# Designing a minibinder against SdhE

The target is the FAD assembly factor SdhE from Arthrobacter.

Target sequence, possibly one domain of the protein: MEASHLDKQRKLTWLAIRTADLNLQDVWVRYFSLAGSVDEYELDAYLHGLIVLPPLECDLIAEAVNELIDEIPPLPRAPYRADLST

Starting binder sequence: DAVAILKELIADAARRSQRIRAANGEPRFSPDPDRLSVEPVDPRPDGRRRLRVRSGSGSSAFFELDGLLRAAAGRGHSLTPEELAAAVAALQ

The two are predicted to dock like this:
């Protein structure tokens, strides 16, 4: 995997985390449940571009983020008057 | 049973990570529940404790103990740190 792809992955992973308003601790715990070996400080440093991680760990972090995104409840929707028929 | 919960968590991690490990050219991480090799490792400098779990293919994975407790709670198990430590000792 080219180094430029790993940096694009980092940036897009960070964007996904910020956009979904995910808690970094929750990301890290989910990543560890996938048998990730990187600690929370290293995860934080990776996301901020301060260190490089092996490609496997980067992919496990991405999977953790995506699992959390898939679990976000949909926002409540406003009802039409007809939807309140009781 | 804490030992059964720990085995389930490890097996789940192996299943959920398998596609990603394969895509990265890693050996399959498929620990045998009847021959599970679990070993505590030296804590990180901040005192957080970890386990090493080895697969038969030579791959290993590390699990932080606090992460395992949280994963157990997410699956509906009430597992204390003391129970987890006892399960680890039973599997060494």
């Amino acid at each position: 995997m080219e180094a430029s792809h790993l940096d694009k992955q980092r940036k897009l992973t960070w964007l996904a985390i910020r956009t979904a308003d995910l808690n970094l601790q929750d990301v890290w715990v989910r990543y560890f449940s996938l048998a990730g070996s990187v600690d929370e400080y290293e995860l934080d440093a990776y996301l901020h571009g301060l260190i490089v991680l092996p490609p496997l760990e980067c992919d496990l972090i991405a999977e953790a983020v995506n699992e959390l995104i898939d679990e976000i409840p949909p926002l409540p929707r406003a009802p039409y008057r007809a939807d309140l028929s009781t | 049973d804490a030992v059964a919960i720990l085995k389930e968590l490890i097996a789940d991690a192996a299943r959920r990570s398998q596609r990603i490990r394969a895509a990265n050219g890693e050996p399959r991480f498929s620990p045998d529940p009847d021959r599970l090799s679990v070993e505590p490792v030296d804590p990180r400098p901040d005192g957080r404790r970890r386990l090493r779990v080895r697969s038969g293919s030579g791959s290993s994975a590390f699990f932080e103990l606090d992460g395992l407790l949280r994963a157990a709670a997410g699956r509906g198990h009430s597992l204390t740190p003391e129970e987890l430590a006892a399960a680890v000792a039973a599997l060494q």

Every structure and binding effect described here is a computed prediction, and nothing has been measured.

## 1. Arg16→Asn + Gly67→Thr + Arg70→Trp

Binder Arg16, in helix 1, touches target Ser33 and Leu34 and forms a salt bridge with Glu67, near the like-charged Arg30. In binder helix 2, Gly67 has no steady partner and Arg70 rests against target Val29. If I introduce these edits, does predicted binding go down?

Result: Yes, it drops. No reliable complex emerges. Losing the salt bridge may contribute, though any of the edits could be responsible. The starting design remains the current lead.

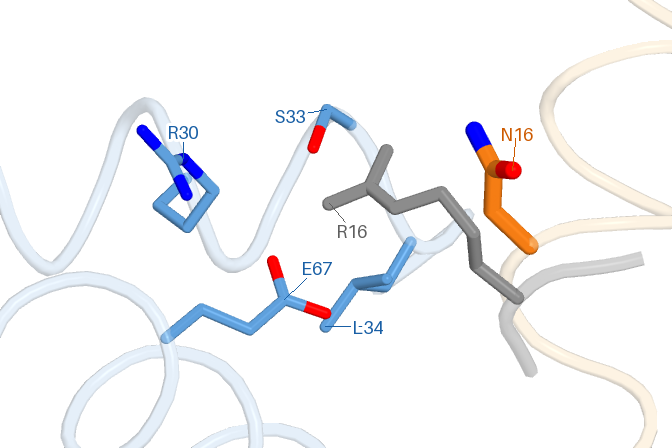
Arg16→Asn, with the old side chain in gray, the new one in orange, and target Arg30, Ser33, Leu34 and Glu67 in blue. Only one of the repeated predictions is pictured each time, with dashes for its possible hydrogen bonds; the text goes by what most predictions agree on, which may be fewer bonds.

## 2. Ser17→Ala + Asn24→His + Val88→Phe

In binder helix 1, Ser17 grazes the target, while Asn24 hydrogen-bonds to target Asp59 and the Leu56 backbone. Binder Val88, in helix 3, makes no steady contact. Is this design better, worse or equivalent?

Result: About equivalent in the prediction, so the edits are dropped. His24 loses the backbone bond but keeps the one to target Asp59 and lies against Pro55 and Leu56, perhaps an even trade.

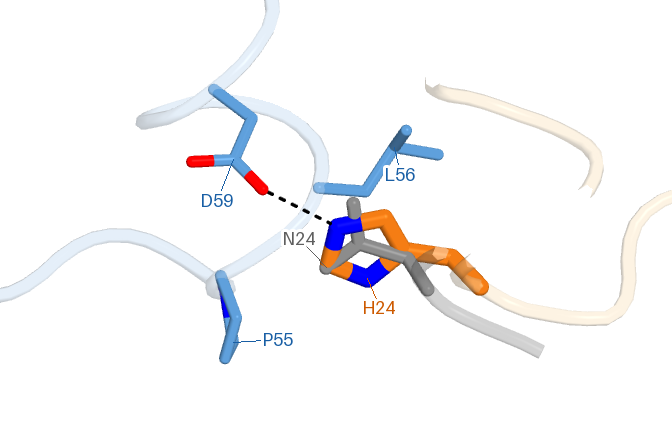
Asn24→His beside target Pro55, Leu56 and Asp59.

## 3. Ser60→Thr + Phe63→Arg + Leu68→Val

Binder loop residue Phe63 touches target Ala35. The binder's Ser60 (loop) and Leu68 (helix 2) have no steady partners. Should I expect these edits to leave binding intact, or change it?

Result: Expect a change for the better, making this the current lead. Arg63 and Val68 both meet target Phe32, and Arg63 hydrogen-bonds to its backbone. Binder Arg21 also gains a bond to the target's Leu34 backbone. Covering the hydrophobic Phe32 ring plausibly helps.

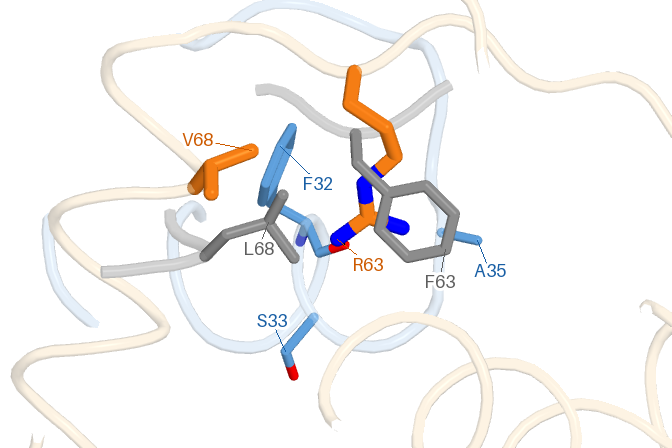
Phe63→Arg + Leu68→Val beside target Phe32, Ser33 and Ala35.

## 4. Arg16→Lys + Ile20→Val + Arg48→Asp + Glu64→Asp

In binder helix 1, Arg16 engages target Ser33, Leu34 and Glu67, and Ile20 sits against target Asp59, Leu60 and Glu63. In the binder's loops, Arg48 skims target Asp39 and Glu40, and Glu64 touches target Trp28 and Phe32. These edits would impair recognition: true?

Result: True, predicted recognition suffers. Val20 keeps its partners, but Lys16 retains only target Leu34, Asp64 only target Trp28, and Asp48 nothing. One possible cause is that lysine cannot reproduce arginine's spread of polar bonds.

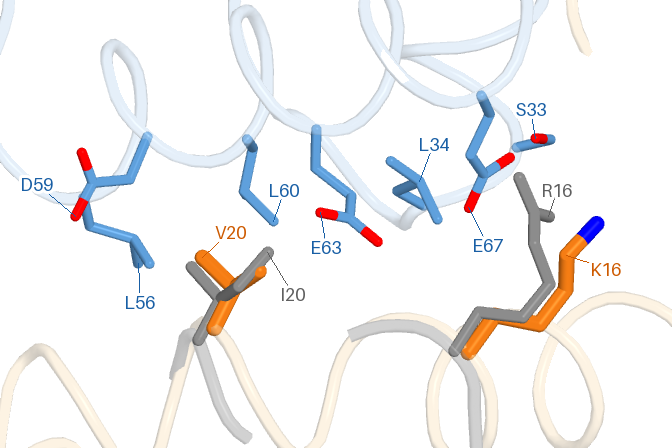
Ile20→Val + Arg16→Lys amid target residues including Ser33, Leu34, Leu60 and Glu67.

## 5. Ile20→Gln

Binder Ile20 nestles among target Asp59, Leu60 and Glu63. Is glutamine here something I'd regret ordering?

Result: Probably, as predicted binding gets far worse. The binder finds no dependable placement. Despite its acidic residues, this patch seems to want a hydrophobic partner for Leu60 and the neighboring side-chain carbons.

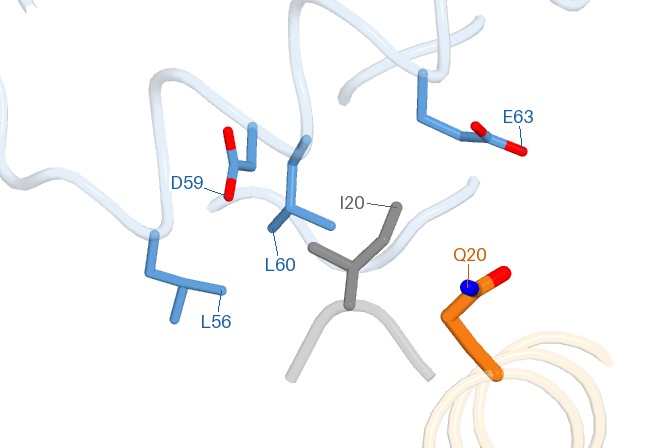
Ile20→Gln laid onto the earlier design's pose, with target Leu56, Asp59, Leu60 and Glu63.

## 6. Arg16→Tyr + Ile20→Asn + Asn24→Val + Ala71→Asp

Binder Arg16, Ile20 and Asn24 reach target Glu67, Leu60 and Asp59 respectively, among other partners. Binder Ala71, in helix 2, brushes target Val29, Phe32 and Ser33. What's the predicted effect on binding?

Result: Negative, and strongly so. There is no trustworthy complex to inspect, but changing the chemistry of several helix 1 contacts at once is a likely cause.

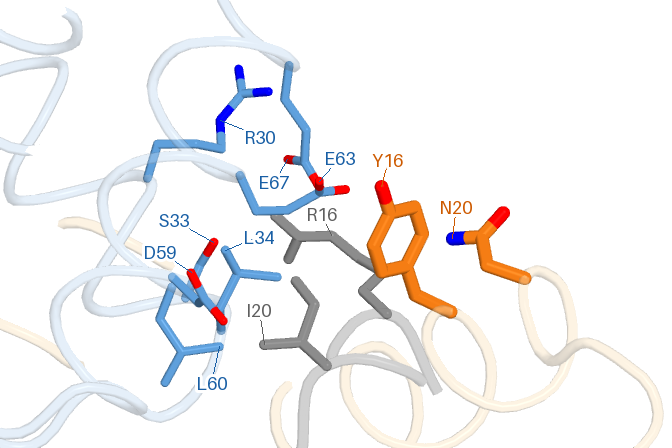
Arg16→Tyr + Ile20→Asn overlaid on the earlier pose, near target Ser33, Leu34, Leu60 and Glu67.

## 7. Arg16→Lys + Glu26→Leu + Arg63→Glu + Glu64→Gln

Binder Arg16 pairs with target Glu67. In the binder's loops, Glu26 touches target Leu56, while Arg63 and Glu64 both meet target Phe32. If I make these edits, does predicted binding fall?

Result: Yes, steeply. The binder's position becomes uncertain. Reversing the charge at position 63 may suit this acidic target poorly, but the design cannot separate that from the other edits.

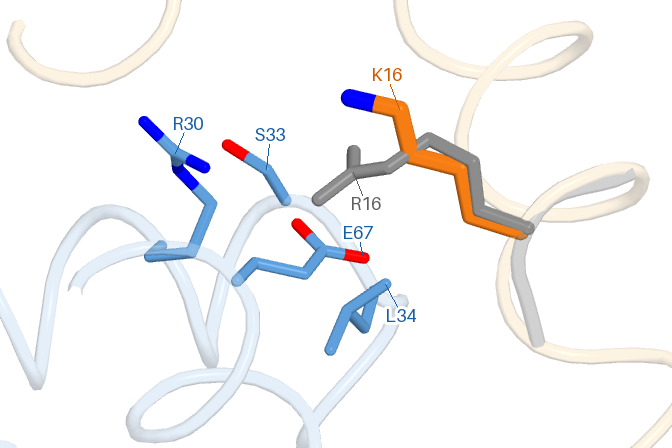
Arg16→Lys with target Arg30, Ser33, Leu34 and Glu67.

## 8. Arg15→Glu + Asp46→Asn + Glu64→Ser + Ala85→Arg

Binder Glu64 lies against target Trp28 and Phe32. The binder's Arg15 (helix 1), Asp46 (loop) and Ala85 (helix 3) have no steady target contacts. Better binder, worse binder or equivalent?

Result: A far better predicted binder, and now the current lead. Ser64 keeps target Phe32, while binder Arg21 gains contact with target Leu56 and binder Phe62 with target Ala35. A small, neutral residue may let the loop settle beside the aromatic rings, though no single edit can take the credit.

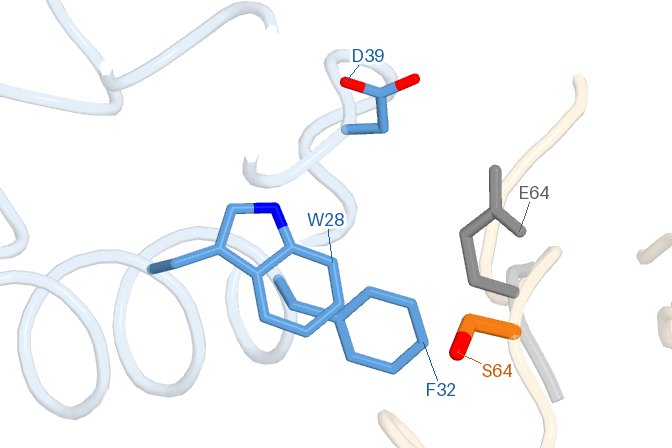
Glu64→Ser with target Trp28, Phe32 and Asp39.

## 9. Arg63→Met

In the current lead, binder Arg63 hydrogen-bonds to the backbone of target Ser37. Should I expect methionine to preserve binding, or change it?

Result: Expect a large change for the worse. Met63 touches target Phe32, but the hydrogen bond disappears and binder Phe62 loses target Phe32 and Ala35. New contacts elsewhere, including a salt bridge from binder Arg44 to target Glu42, apparently cannot compensate.

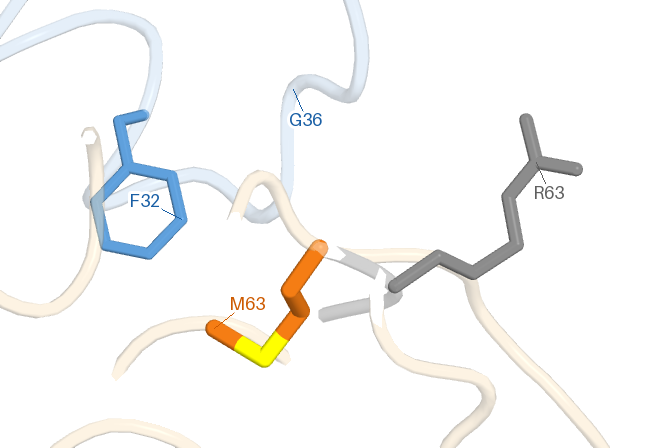
Arg63→Met, with the old binder laid onto the new pose, near target Phe32 and Gly36.

## 10. Glu26→Leu

Binder Glu26, in the loop after helix 1, leans on target Leu56. Leucine here would impair recognition: true?

Result: True, modelled recognition is badly impaired. No convincing complex forms, although pairing leucines sounds reasonable. The lone contact doesn't explain this, and glutamate may matter for the loop's shape or its exposure to water.

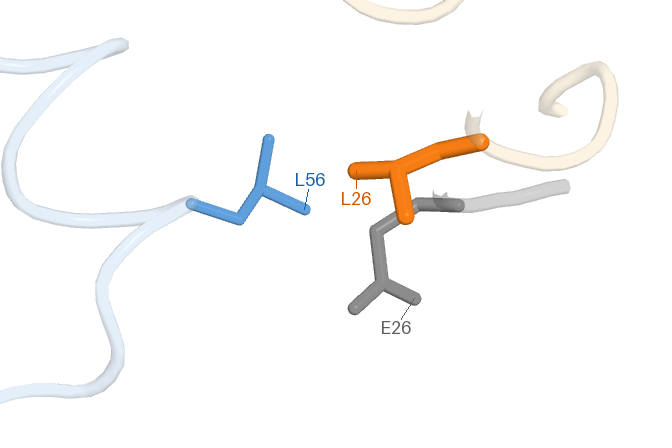
Glu26→Leu beside target Leu56.

## 11. Phe29→Tyr + Arg63→Tyr + Arg70→Thr

Binder loop residues Phe29 and Arg63 contact target Ala35 and Ser37 respectively. Binder Arg70 touches target Val29 and now forms a salt bridge with Glu40. Would I regret ordering this design?

Result: Probably, since computed binding is much worse. Tyr29 loses its contact, Tyr63 trades the backbone bond for target Ala35, and Thr70 keeps only target Val29. Binder Val68 also comes off target Phe32. These losses seem to outweigh gains elsewhere.

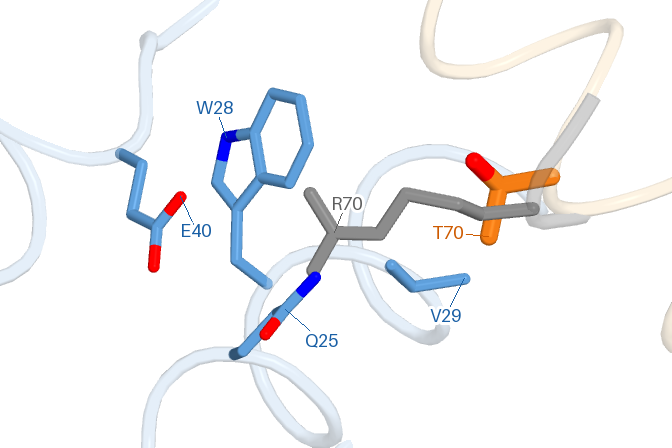
Arg70→Thr with target Gln25, Trp28, Val29 and Glu40.

## 12. Arg63→Lys

This edit keeps the positive charge of binder Arg63, which bonds to the target's Ser37 backbone. What's the predicted effect?

Result: Negative, by a wide margin. Lys63 only grazes target Phe32 and Ser37. Together with the methionine result, this suggests that arginine's reach and hydrogen-bonding head matter, beyond charge or bulk alone.

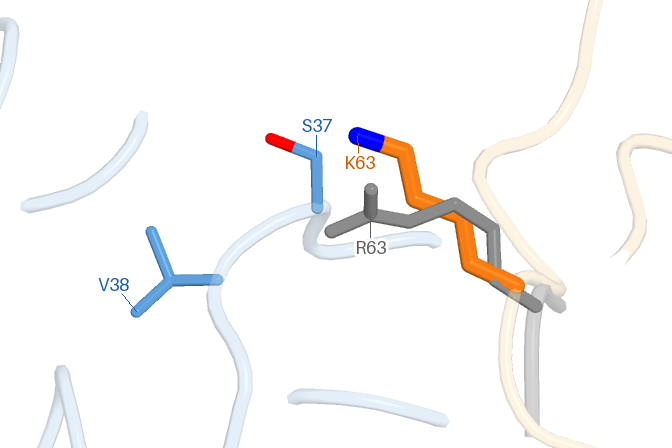
Arg63→Lys near target Ser37 and Val38.

## 13. Ala13→Leu + Ser17→Tyr + Arg70→Leu + Ala71→Tyr

Binder Ala13, in helix 1, sits against target Leu34 and Ala35. Binder Ser17 and Ala71 make only glancing contact, and Arg70 engages target Val29 and Glu40. If I introduce these edits, does predicted binding go down?

Result: Yes, sharply. The binder has no clear docking position. Large side chains in place of small ones may crowd the interface, and Leu70 cannot form a salt bridge.

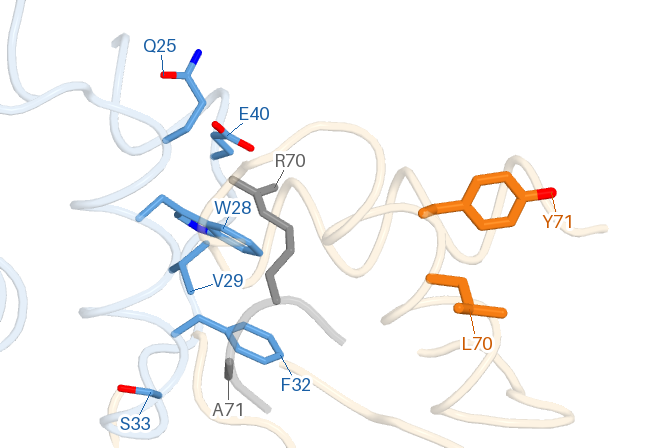
Arg70→Leu + Ala71→Tyr overlaid on the earlier pose, near target Val29, Phe32, Ser33 and Glu40.

## 14. Pro31→Leu

Binder Pro31 lies in a loop, with no steady target contact. Is the leucine version better, worse or equivalent?

Result: Better in the prediction, and it becomes the current lead. Leu31 has no steady partner either, so contacts don't explain the gain. Removing proline's backbone constraint might let the loop adjust.

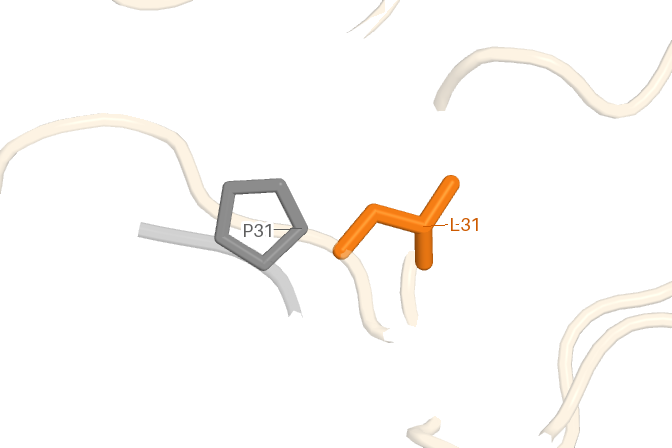
Pro31→Leu, with no target residue close enough to draw.

## 15. Val68→Leu

Binder Val68 rests on target Phe32, and this edit restores the starting residue. Should I expect binding to stay intact, or change?

Result: Expect it to get much worse. Leu68 still touches Phe32, so the difference probably lies in how the shorter valine fits. This suggests that valine contributes to the gain in design 3.

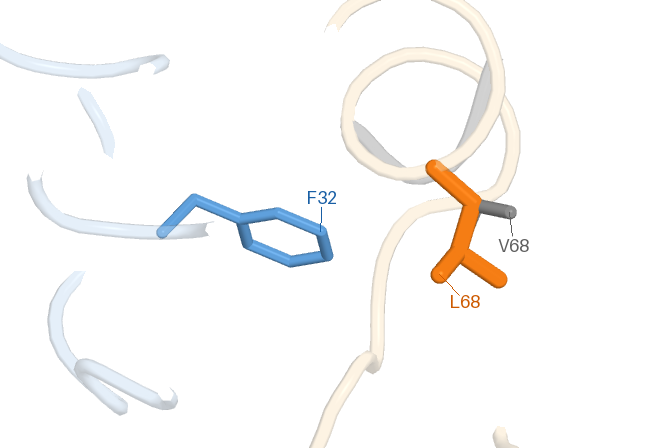
Val68→Leu beside target Phe32.

## 16. Ile20→Asn

Binder Ile20 still sits against target Asp59, Leu60 and Glu63. The similarly sized asparagine would impair recognition: true?

Result: True, and the predicted loss is large. As with glutamine, no reliable complex appears. Amides of both lengths fare badly, pointing to polarity as the problem.

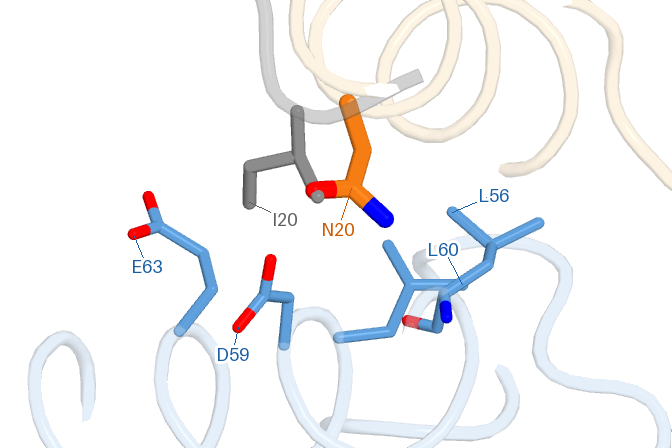
Ile20→Asn overlaid on the earlier pose, with target Leu56, Asp59, Leu60 and Glu63.

## 17. Ile20→Arg + Asn24→Ser + Phe62→Leu + Arg63→Asp

Binder Ile20 and Asn24 meet the target helix around Asp59. In the binder's loop, Phe62 covers target Phe32 and Ala35, while Arg63 now only brushes target Phe32. Is this an order I'd regret?

Result: Probably, because predicted binding is far weaker. The binder cannot be placed with confidence. Arginine at position 20 might seem suited to the nearby acids, but the loss of hydrophobic packing, or any of the other edits, could outweigh that.

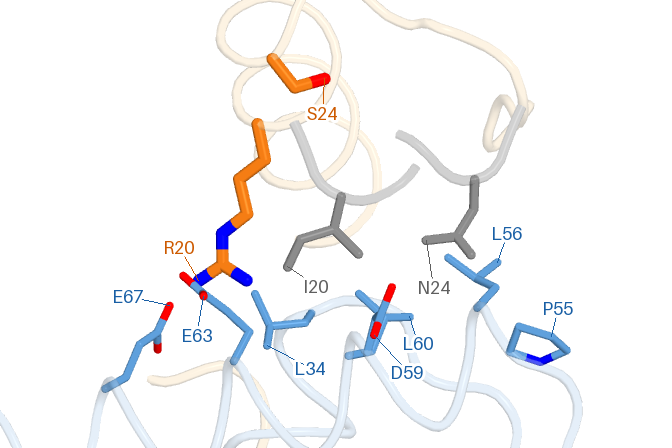
Ile20→Arg + Asn24→Ser overlaid on the earlier pose, near target Leu56, Asp59, Leu60 and Glu63.

## 18. Arg19→Lys

Binder Arg19, in helix 1, forms a salt bridge with target Glu63. What's lysine's predicted effect?

Result: Negative. Lys19 makes no steady contact, and binder Arg21 slips off target Leu56. The shorter lysine probably holds the glutamate less well. The current lead stands.

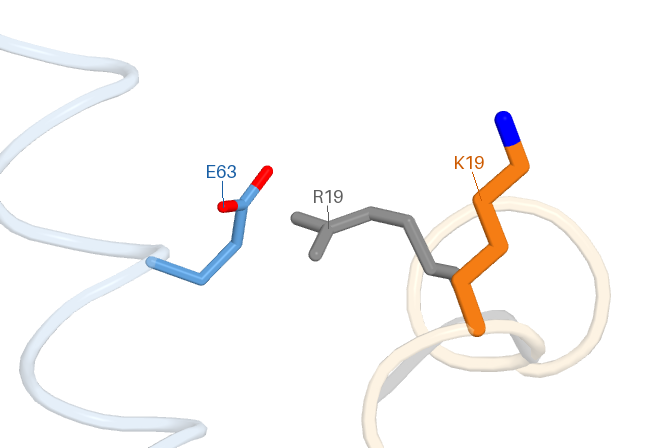
Arg19→Lys near target Glu63.

## The best design

Design 14 is the best overall, predicted to bind far better than the start and with a confidently modelled interface. It carries Arg15→Glu + Pro31→Leu + Asp46→Asn + Ser60→Thr + Phe63→Arg + Glu64→Ser + Leu68→Val + Ala85→Arg.

Final sequence: DAVAILKELIADAAERSQRIRAANGEPRFSLDPDRLSVEPVDPRPNGRRRLRVRSGSGSTAFRSLDGVLRAAAGRGHSLTPEELRAAVAALQ

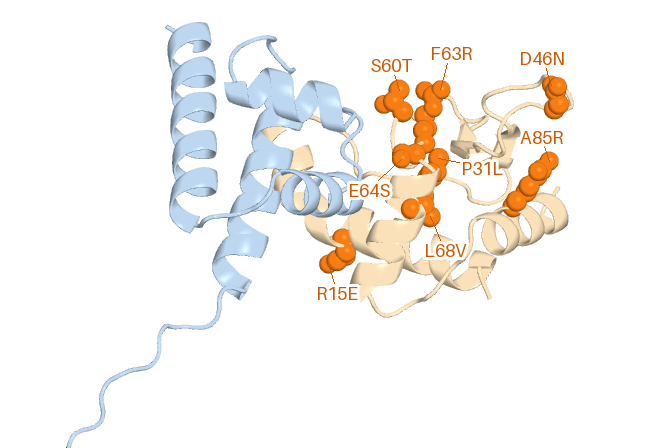
The final complex, with the target in pale blue, the binder in pale orange and side chains that differ from the start as orange spheres.

## What SdhE wants from a binder

Along binder helix 1, the predictions favor a hydrophobic Ile20 against target Leu60, surrounded by polar contacts. Binder Arg16 and Arg19 pair with target Glu67 and Glu63, and binder Arg21 bonds to the backbone of target Leu34 and Ala35. Binder position 24 bonds to target Asp59, apparently as either asparagine or histidine.

Around target Phe32, they favor the binder's aromatic Phe62, small Ser64 and compact Val68, though only position 68 is tested alone. Nearby, binder Arg70 reaches target Val29 and Glu40. The predictions also prefer Glu26, Leu31 and Arg63 in the binder's loops, for reasons the final contacts do not fully explain.

They argue against polar amides at binder position 20, leucine at 26 or 68, methionine at 63 and, less certainly, bulky residues at 13, 17 and 71. Even lysine is a poor substitute for arginine at 19 or 63, where it keeps the charge but weakens predicted binding.